A tryptophan on a strand of the target marks one part of this binding site, and leucines, valines and isoleucines make up much of the rest. The target is deoxyuridine 5'-triphosphate nucleotidohydrolase from Buchnera aphidicola subsp. Acyrthosiphon pisum, and the binder is a 69-residue helical minibinder. All structures and outcomes here are computed, and none has been confirmed by experiment.

Target sequence: MSNIEIKILDSRMKNNFSLPSYATLGSSGLDLRACLDETVKLKAHKTILIPTGIAIYIANPNITALILPRSGLGHKKGIVLGNLVGLIDSDYQGQLMISLWNRSDQDFYVNPHDRVAQIIFVPIIRPCFLLVKNFNETSRSKKGFGHSGVSGVI

Starting design: MDEELIQAIHRLARELSAAGHGGEPDPADFNIPELERQLEILRAKKPSLDPRDRAIVSALLDVVEDFLS

A model of the two together, with the target as the first chain:
Amino acid sequence: MSNIEIKILDSRMKNNFSLPSYATLGSSGLDLRACLDETVKLKAHKTILIPTGIAIYIANPNITALILPRSGLGHKKGIVLGNLVGLIDSDYQGQLMISLWNRSDQDFYVNPHDRVAQIIFVPIIRPCFLLVKNFNETSRSKKGFGHSGVSGVI
Amino acid sequence: MDEELIQAIHRLARELSAAGHGGEPDPADFNIPELERQLEILRAKKPSLDPRDRAIVSALLDVVEDFLS
């Protein structure tokens, strides 16, 4: 069981704070909520940067976090992330910021404390490299992308 | 999740995140063959995943497929 540190950076989140939680038993992500004083208009085809008022510190280098759109907003409303997917490295300690991109033709409104994104935690593979002079040959060998035809031609 | 799926998820996320600058990403800025290679792995493994992992994979597929459509 990994513990991930979470810090409340903005007092507006303290009075209504609840730890990110799964929305349902089968949910993949934890909700991230907008830290705003008032409703913000996200014009059609524009992006805005929404603060969450929180920071996390993963610390474990074998874990990363992904910030993803809410499924109901992306498909139904055309609200996605300006970076499509946010990638949070294990040593990042800054505020989680959400770039919302309105891909629709209609204005969208973000209210204070709205769920604007989700965050998930996934393992990563951290390889050790071994420097070699030559690879051991395989049947595929040098026949990568851009080559056609017969084994042994190169 | 097995190692192949973990790697596919991470490579996909890194490609998308690197091209996004907090603004409106352009498909021309992406390595489309790389994205499609990783999407194929996700699609192939999705049916065998438990509900939590399936939801993660589905969310990633939705993001990329909607963007490229």
């Amino acid at each position: 069981m990994s513990n991930i540190e979470i810090k409340i950076l903005d007092s507006r989140m303290k009075n209504n704070f609840s730890l990110p939680s799964y929305a349902t038993l089968g949910s993949s992500g934890l909700d991230l909520r907008a830290c705003l004083d008032e409703t913000v208009k996200l014009k059609a085809h524009k992006t805005i940067l929404i603060p969450t008022g929180i920071a996390i510190y993963i610390a474990n280098p074998n874990i990363t976090a992904l910030i993803l759109p809410r499924s109901g907003l992306g498909h139904k409303k055309g609200i996605v992330l300006g970076n499509l997917v946010g990638l949070i490295d294990s040593d990042y300690q800054g505020q989680l910021m959400i770039s919302l991109w309105n891909r629709s033709d209609q204005d969208f409104y973000v209210n204070p404390h709205d769920r604007v994104a989700q965050i998930i935690f996934v393992p990563i593979i951290r390889p050790c490299f071994l420097l070699v002079k030559n690879f051991n040959e395989t049947s595929r060998s040098k026949k990568g992308f851009g080559h056609s035809g017969v084994s042994g031609v190169i | 999740m097995d190692e192949e799926l973990i790697q596919a998820i991470h490579r996909l996320a890194r490609e998308l995140s690197a091209a996004g600058h907090g603004g409106e990403p352009d498909p021309a800025d992406f390595n489309i063959p790389e994205l499609e290679r990783q999407l194929e792995i996700l699609r192939a493994k999705k049916p065998s995943l438990d509900p939590r992992d399936r939801a993660i994979v589905s969310a990633l597929l939705d993001v990329v497929e909607d963007f490229l459509s």

Binder helix 1 runs from target P123, I124 and I125 past L66 to L84, V85 and L87. The loop after it meets the tryptophan, target W101, and helix 3 stretches from target S28 to R103. Each mutant is built on the best design so far and compared with it.

## Mutant 1: S17M and E24W

Binder S17, in helix 1, grazes target N83, V85 and L87, while binder loop residue E24 rests against target W101. Predicted affinity decreases sharply, and the starting design stays. The mutant has no reliable pose. Either larger side chain could crowd the interface, but their effects cannot be separated.

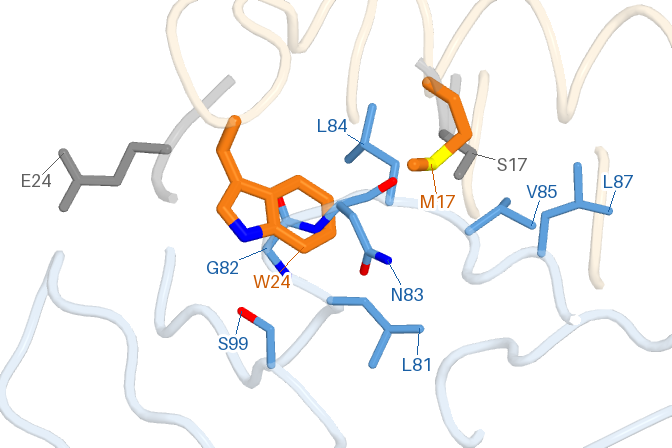
E24W and S17M laid onto the starting pose near target L81 through V85, L87 and S99, with old side chains gray, new ones orange and target residues blue. These views use one predicted model apiece and draw its polar contacts as dashes; a bond that most other predictions lack is treated as absent in the text.

## Mutant 2: R14M and E24Q

Binder R14, in helix 1, lies against target L87, and binder E24 against target W101. Removing both charges comes out behind in the prediction. The binder's placement is uncertain, so no contacts show which substitution is responsible.

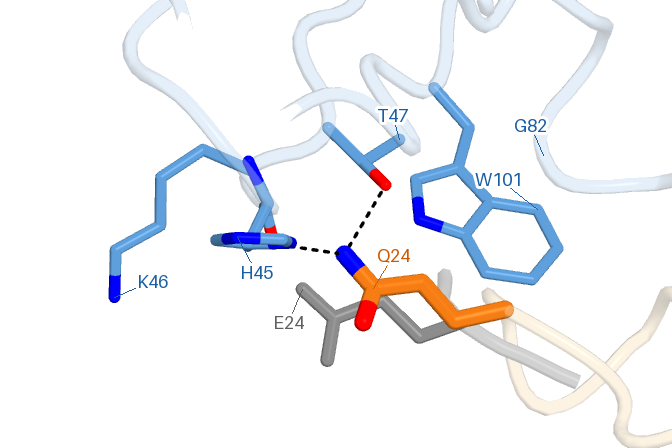
E24Q beside target H45, K46, T47, G82 and W101.

## Mutant 3: G20S and F67Y

Binder G20, in helix 1, skims target G82 and N83, and binder F67, in helix 3, sits against target L84 and W101. The pair underperforms in silico and yields no dependable pose. Each substitution introduces a hydroxyl, which may be costly if buried without a partner.

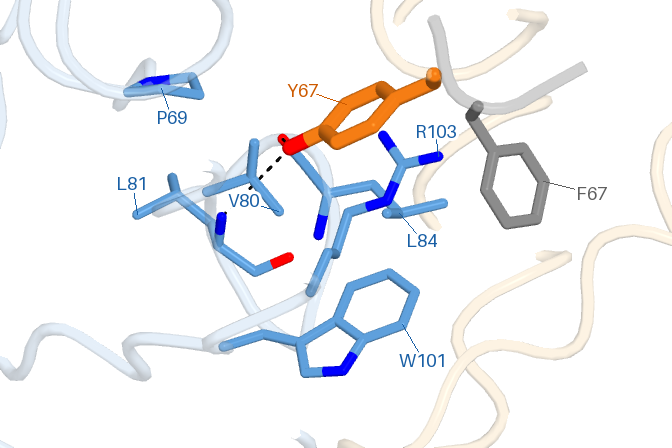
F67Y among target P69, V80, L81, L84, W101 and R103.

## Mutant 4: G22N and F67K

Binder loop residue G22 has no lasting target contact, whereas the ring of F67 meets target L84 and W101. This mutant comes out far behind in the prediction. Its pose is unresolved, but trading an aromatic ring for a charge beside hydrophobic residues is a plausible cause.

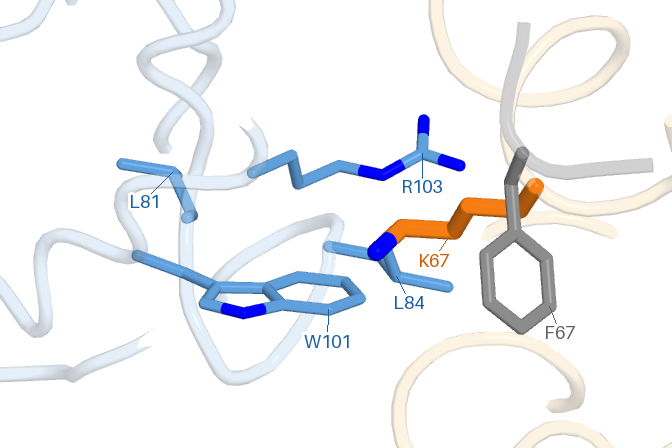
F67K laid onto the starting pose, with target L81, L84, W101 and R103.

## Mutant 5: Q7I and G22Y

Binder Q7, in helix 1, touches target I125, and binder G22 has no regular partner. Predicted affinity is essentially unchanged, so the starting design remains the best design so far. I7 keeps the contact with target I125, and Y22 reaches target L49 and S99. Extra contact alone does not guarantee a better prediction.

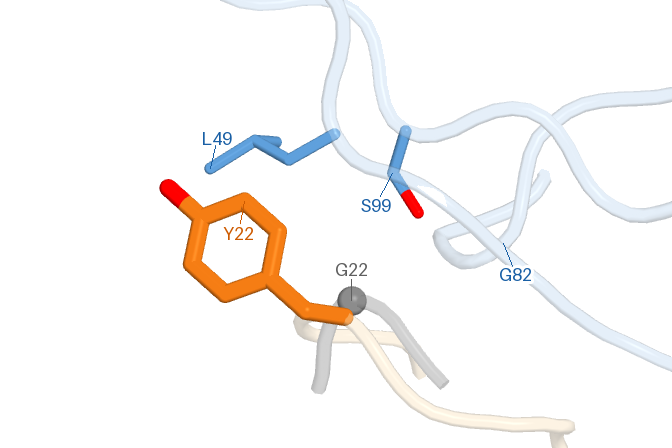
G22Y with target L49, G82 and S99.

## Mutant 6: H10F and R52K

Binder H10, in helix 1, leans on target I124. Binder R52, in helix 3, brushes target Y22, G26, S27, S28 and F121. Predicted affinity decreases, and no trustworthy pose emerges. Although a ring and a positive charge are preserved, the particular polar groups of histidine or arginine may matter.

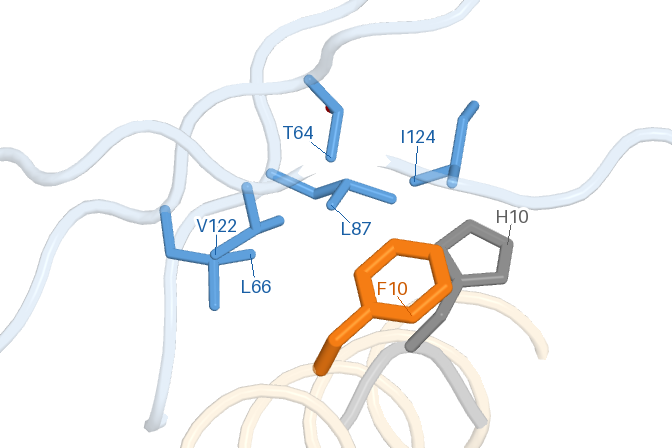
H10F near target T64, L66, L87, V122 and I124.

## Mutant 7: R52Q and F67Y

Binder R52 lightly touches the target around S27 and F121, and binder F67 contacts target L84 and W101. The mutant comes out behind in the prediction, with no settled placement. Both mutants carrying F67Y lose ground, which suggests the hydroxyl is unwelcome, though neither tests it alone.

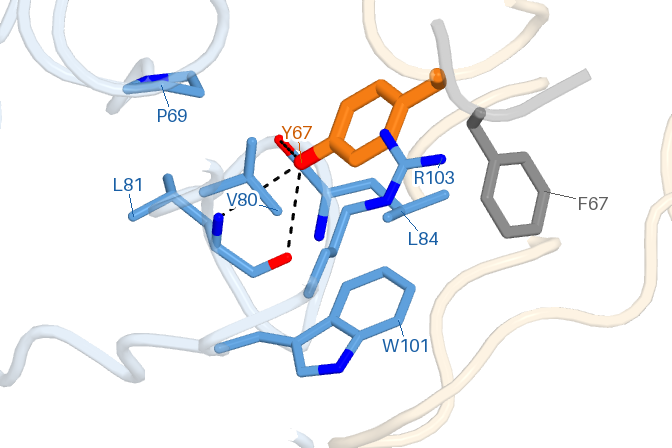
F67Y with target L84, W101 and R103 among the residues drawn.

## Mutant 8: G20F and A55Q

Binder G20 just reaches target G82 and N83, and binder A55, in helix 3, sits against target S28. Enlarging both underperforms in silico by a wide margin. No firm pose is available. Limited room at position 20 would fit both this result and the G20S mutant, but each carries a second substitution.

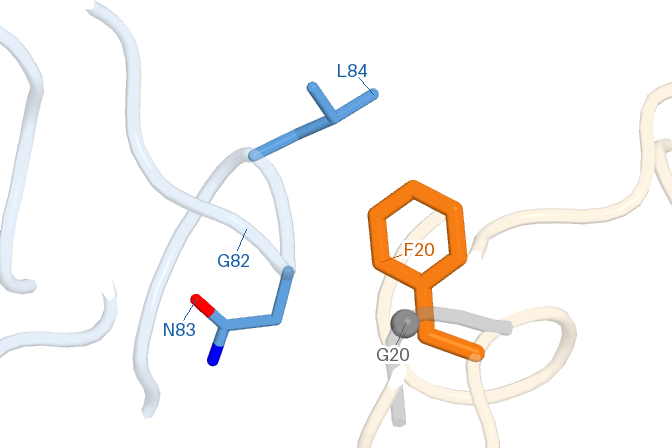
G20F beside target G82, N83 and L84.

## Mutant 9: S17N and E24Q

Binder S17 makes only glancing contact with target N83, V85 and L87, and binder E24 lies on target W101. Predicted affinity increases, and both substitutions are carried forward.

N17 hydrogen bonds to the backbone of target V85 and rests against L87. Q24 keeps target W101 and adds hydrogen bonds to target T47 and the H45 backbone. Amides can both donate and accept hydrogen bonds, whereas charged glutamate only accepts, which may explain the fit. E24Q also appears in mutant 2, so its accompanying substitution matters: R14M may hurt, S17N may help, or both.

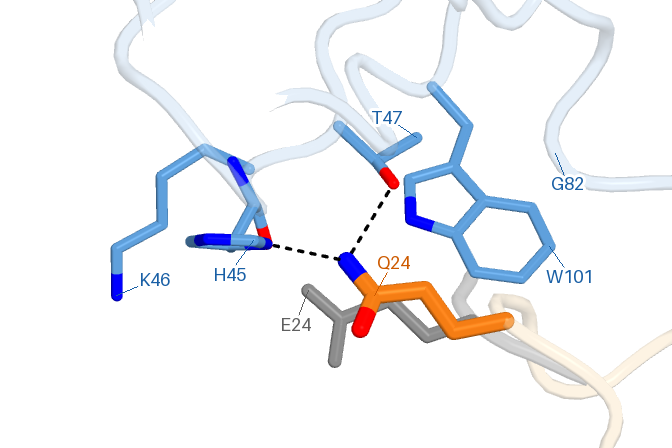
E24Q with target H45, K46, T47, G82 and W101.

## Mutant 10: A55E and A59M

In binder helix 3, A55 contacts target S28, while A59 only skims target S28, L68 and Q118. The pair outperforms the best design so far in silico and replaces it.

E55 lies against target S27, M59 reaches target L68, and binder R52 gains a hydrogen bond to the backbone of target F121. Methionine probably fills hydrophobic space that alanine leaves open, and glutamate may suit the target's serine-bearing loop.

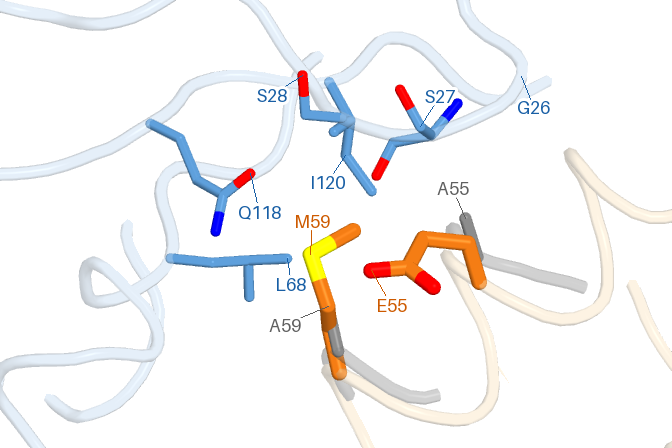
A55E and A59M near target G26, S27, S28, L68, Q118 and I120.

## Mutant 11: I9W and V63W

Binder I9, in helix 1, grazes target L66, and binder V63, in helix 3, nestles against target P69 and L84. Predicted affinity decreases steeply. The mutant cannot be placed reliably. Tryptophan may be too large for the space valine occupies, although I9W could also contribute.

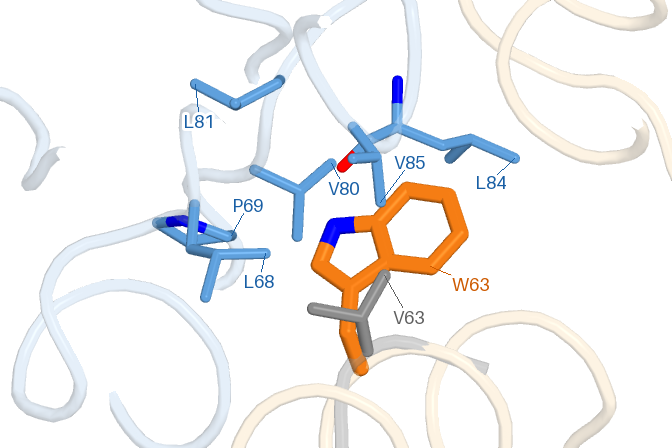
V63W laid onto the earlier pose, among target L68, P69, V80, L81, L84 and V85.

## Mutant 12: I6K

Binder I6, in helix 1, fits against target P123, I124 and I125. This single substitution comes out far behind in the prediction. No credible pose remains, probably because lysine puts a charge on a nonpolar patch and removes the branched side chain that covered it.

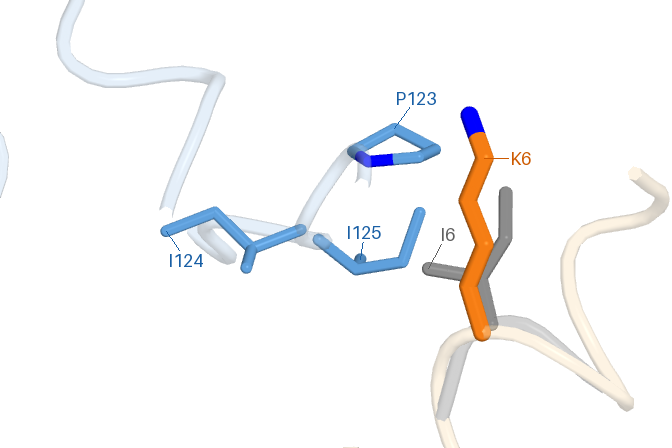
I6K laid onto the earlier pose, with target P123, I124 and I125.

## Mutant 13: Q24E and M59A

Binder Q24 hydrogen bonds to target H45 and T47 and touches W101, while binder M59 contacts target L68. Restoring both starting residues underperforms in silico, so Q24 and M59 stay.

E24 retains target W101 but loses the hydrogen bonds, and A59 scarcely reaches target L68 and Q118. The bond from binder R52 to target F121 also disappears. This supports a role for Q24, M59 or both, without dividing the credit.

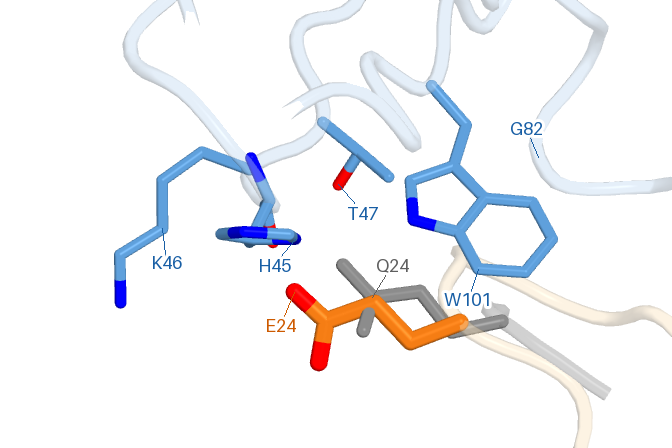
Q24E beside target H45, K46, T47, G82 and W101.

## Mutant 14: N17T and F67L

Binder N17 bonds to the backbone of target V85 and touches L87. Binder F67 contacts target L84 and W101, and its backbone bonds to target R103. A large decrease in predicted affinity follows, and the pose is uncertain. Threonine may not reproduce the amide's reach, and leucine may be a poor replacement for the ring.

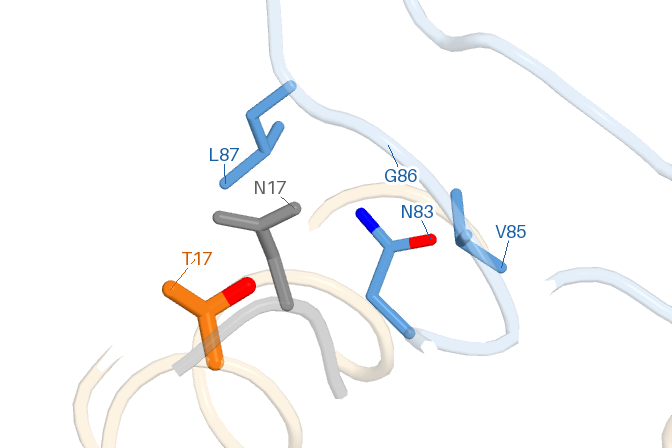
N17T near target N83, V85, G86 and L87.

## Mutant 15: H10Y and L39V

Binder H10 now contacts target T64 and I124, while binder L39, in helix 2, makes no persistent target contact. The mutant comes out ahead in the prediction, and both substitutions are kept.

Y10 has the same partners, V39 still has none, and binder M1 newly meets target P123. These contacts do not clearly explain the gain. Tyrosine's hydroxyl might account for the contrast with the H10F mutant, but the backgrounds and accompanying substitutions differ.

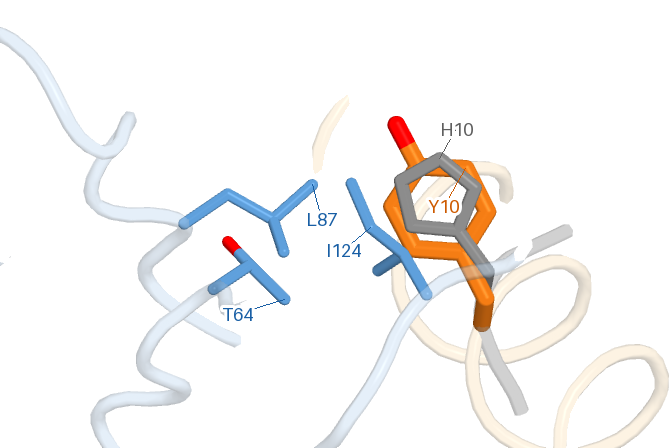
H10Y with target T64, L87 and I124.

## Mutant 16: L68F

The binder's own L68, in helix 3, has no consistent contact with the target. Predicted affinity increases, and the substitution is retained. F68 has no steady target partner either, and neighboring F67 loses its contact with target L84. The contacts leave the gain unexplained, though altered packing within the binder is possible.

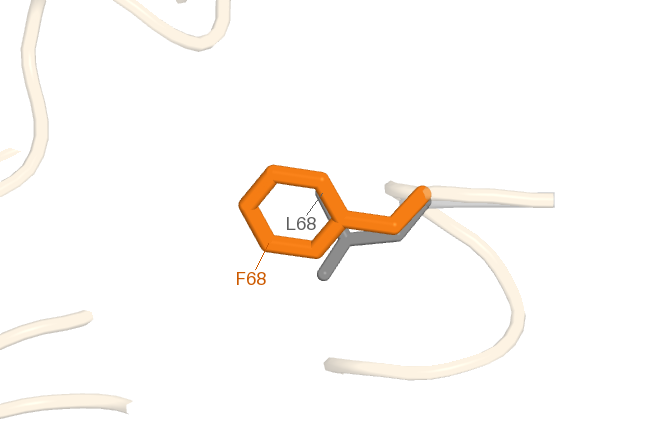
Binder L68F, with no target residue close enough to draw.

## The final design

Mutant 16 is the best overall and comes out far ahead of the start in the prediction, with a confidently modelled interface. It carries H10Y, S17N, E24Q, L39V, A55E, A59M and L68F.

Final design: MDEELIQAIYRLARELNAAGHGGQPDPADFNIPELERQVEILRAKKPSLDPRDREIVSMLLDVVEDFFS

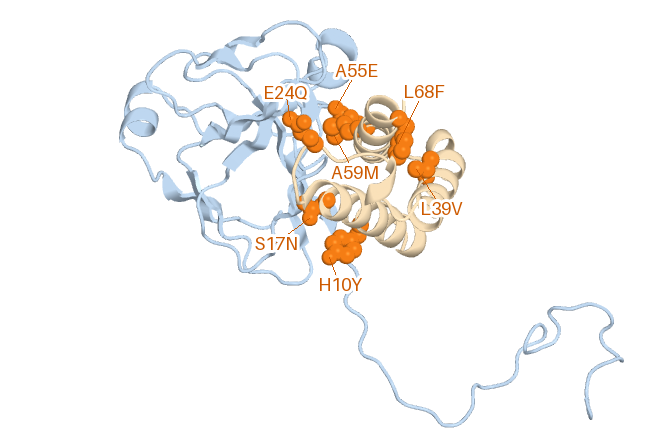
The final complex, with the target pale blue, the binder pale orange and side chains that differ from the start as orange spheres.

## What this target wants

The predictions favor a hydrophobic face with well-matched side chain sizes. In binder helix 1, I6 covers target P123 to I125, Y10 meets target I124, A13 meets target L66, and L16 meets target L84 and V85. In helix 3, I56 contacts target I120 and V122, the long M59 reaches target L68 and I120, the compact V63 fits against target P69, L84 and V85, and aromatic F67 lies on target W101.

Around this face, the predictions favor polar groups with hydrogen bond partners. Binder N17 bonds to the backbone of target V85, binder Q24 to target H45, T47 and, backbone to backbone, G82, and binder E55 to target S28. Phenylalanine is also favored at binder position 68, apparently indirectly.

The clearest thing to avoid is lysine at binder position 6, which is tested alone. Paired substitutions give less certain warnings against bulky residues at binder positions 17, 20, 24 and 63, and against replacing F67 with tyrosine, lysine or leucine.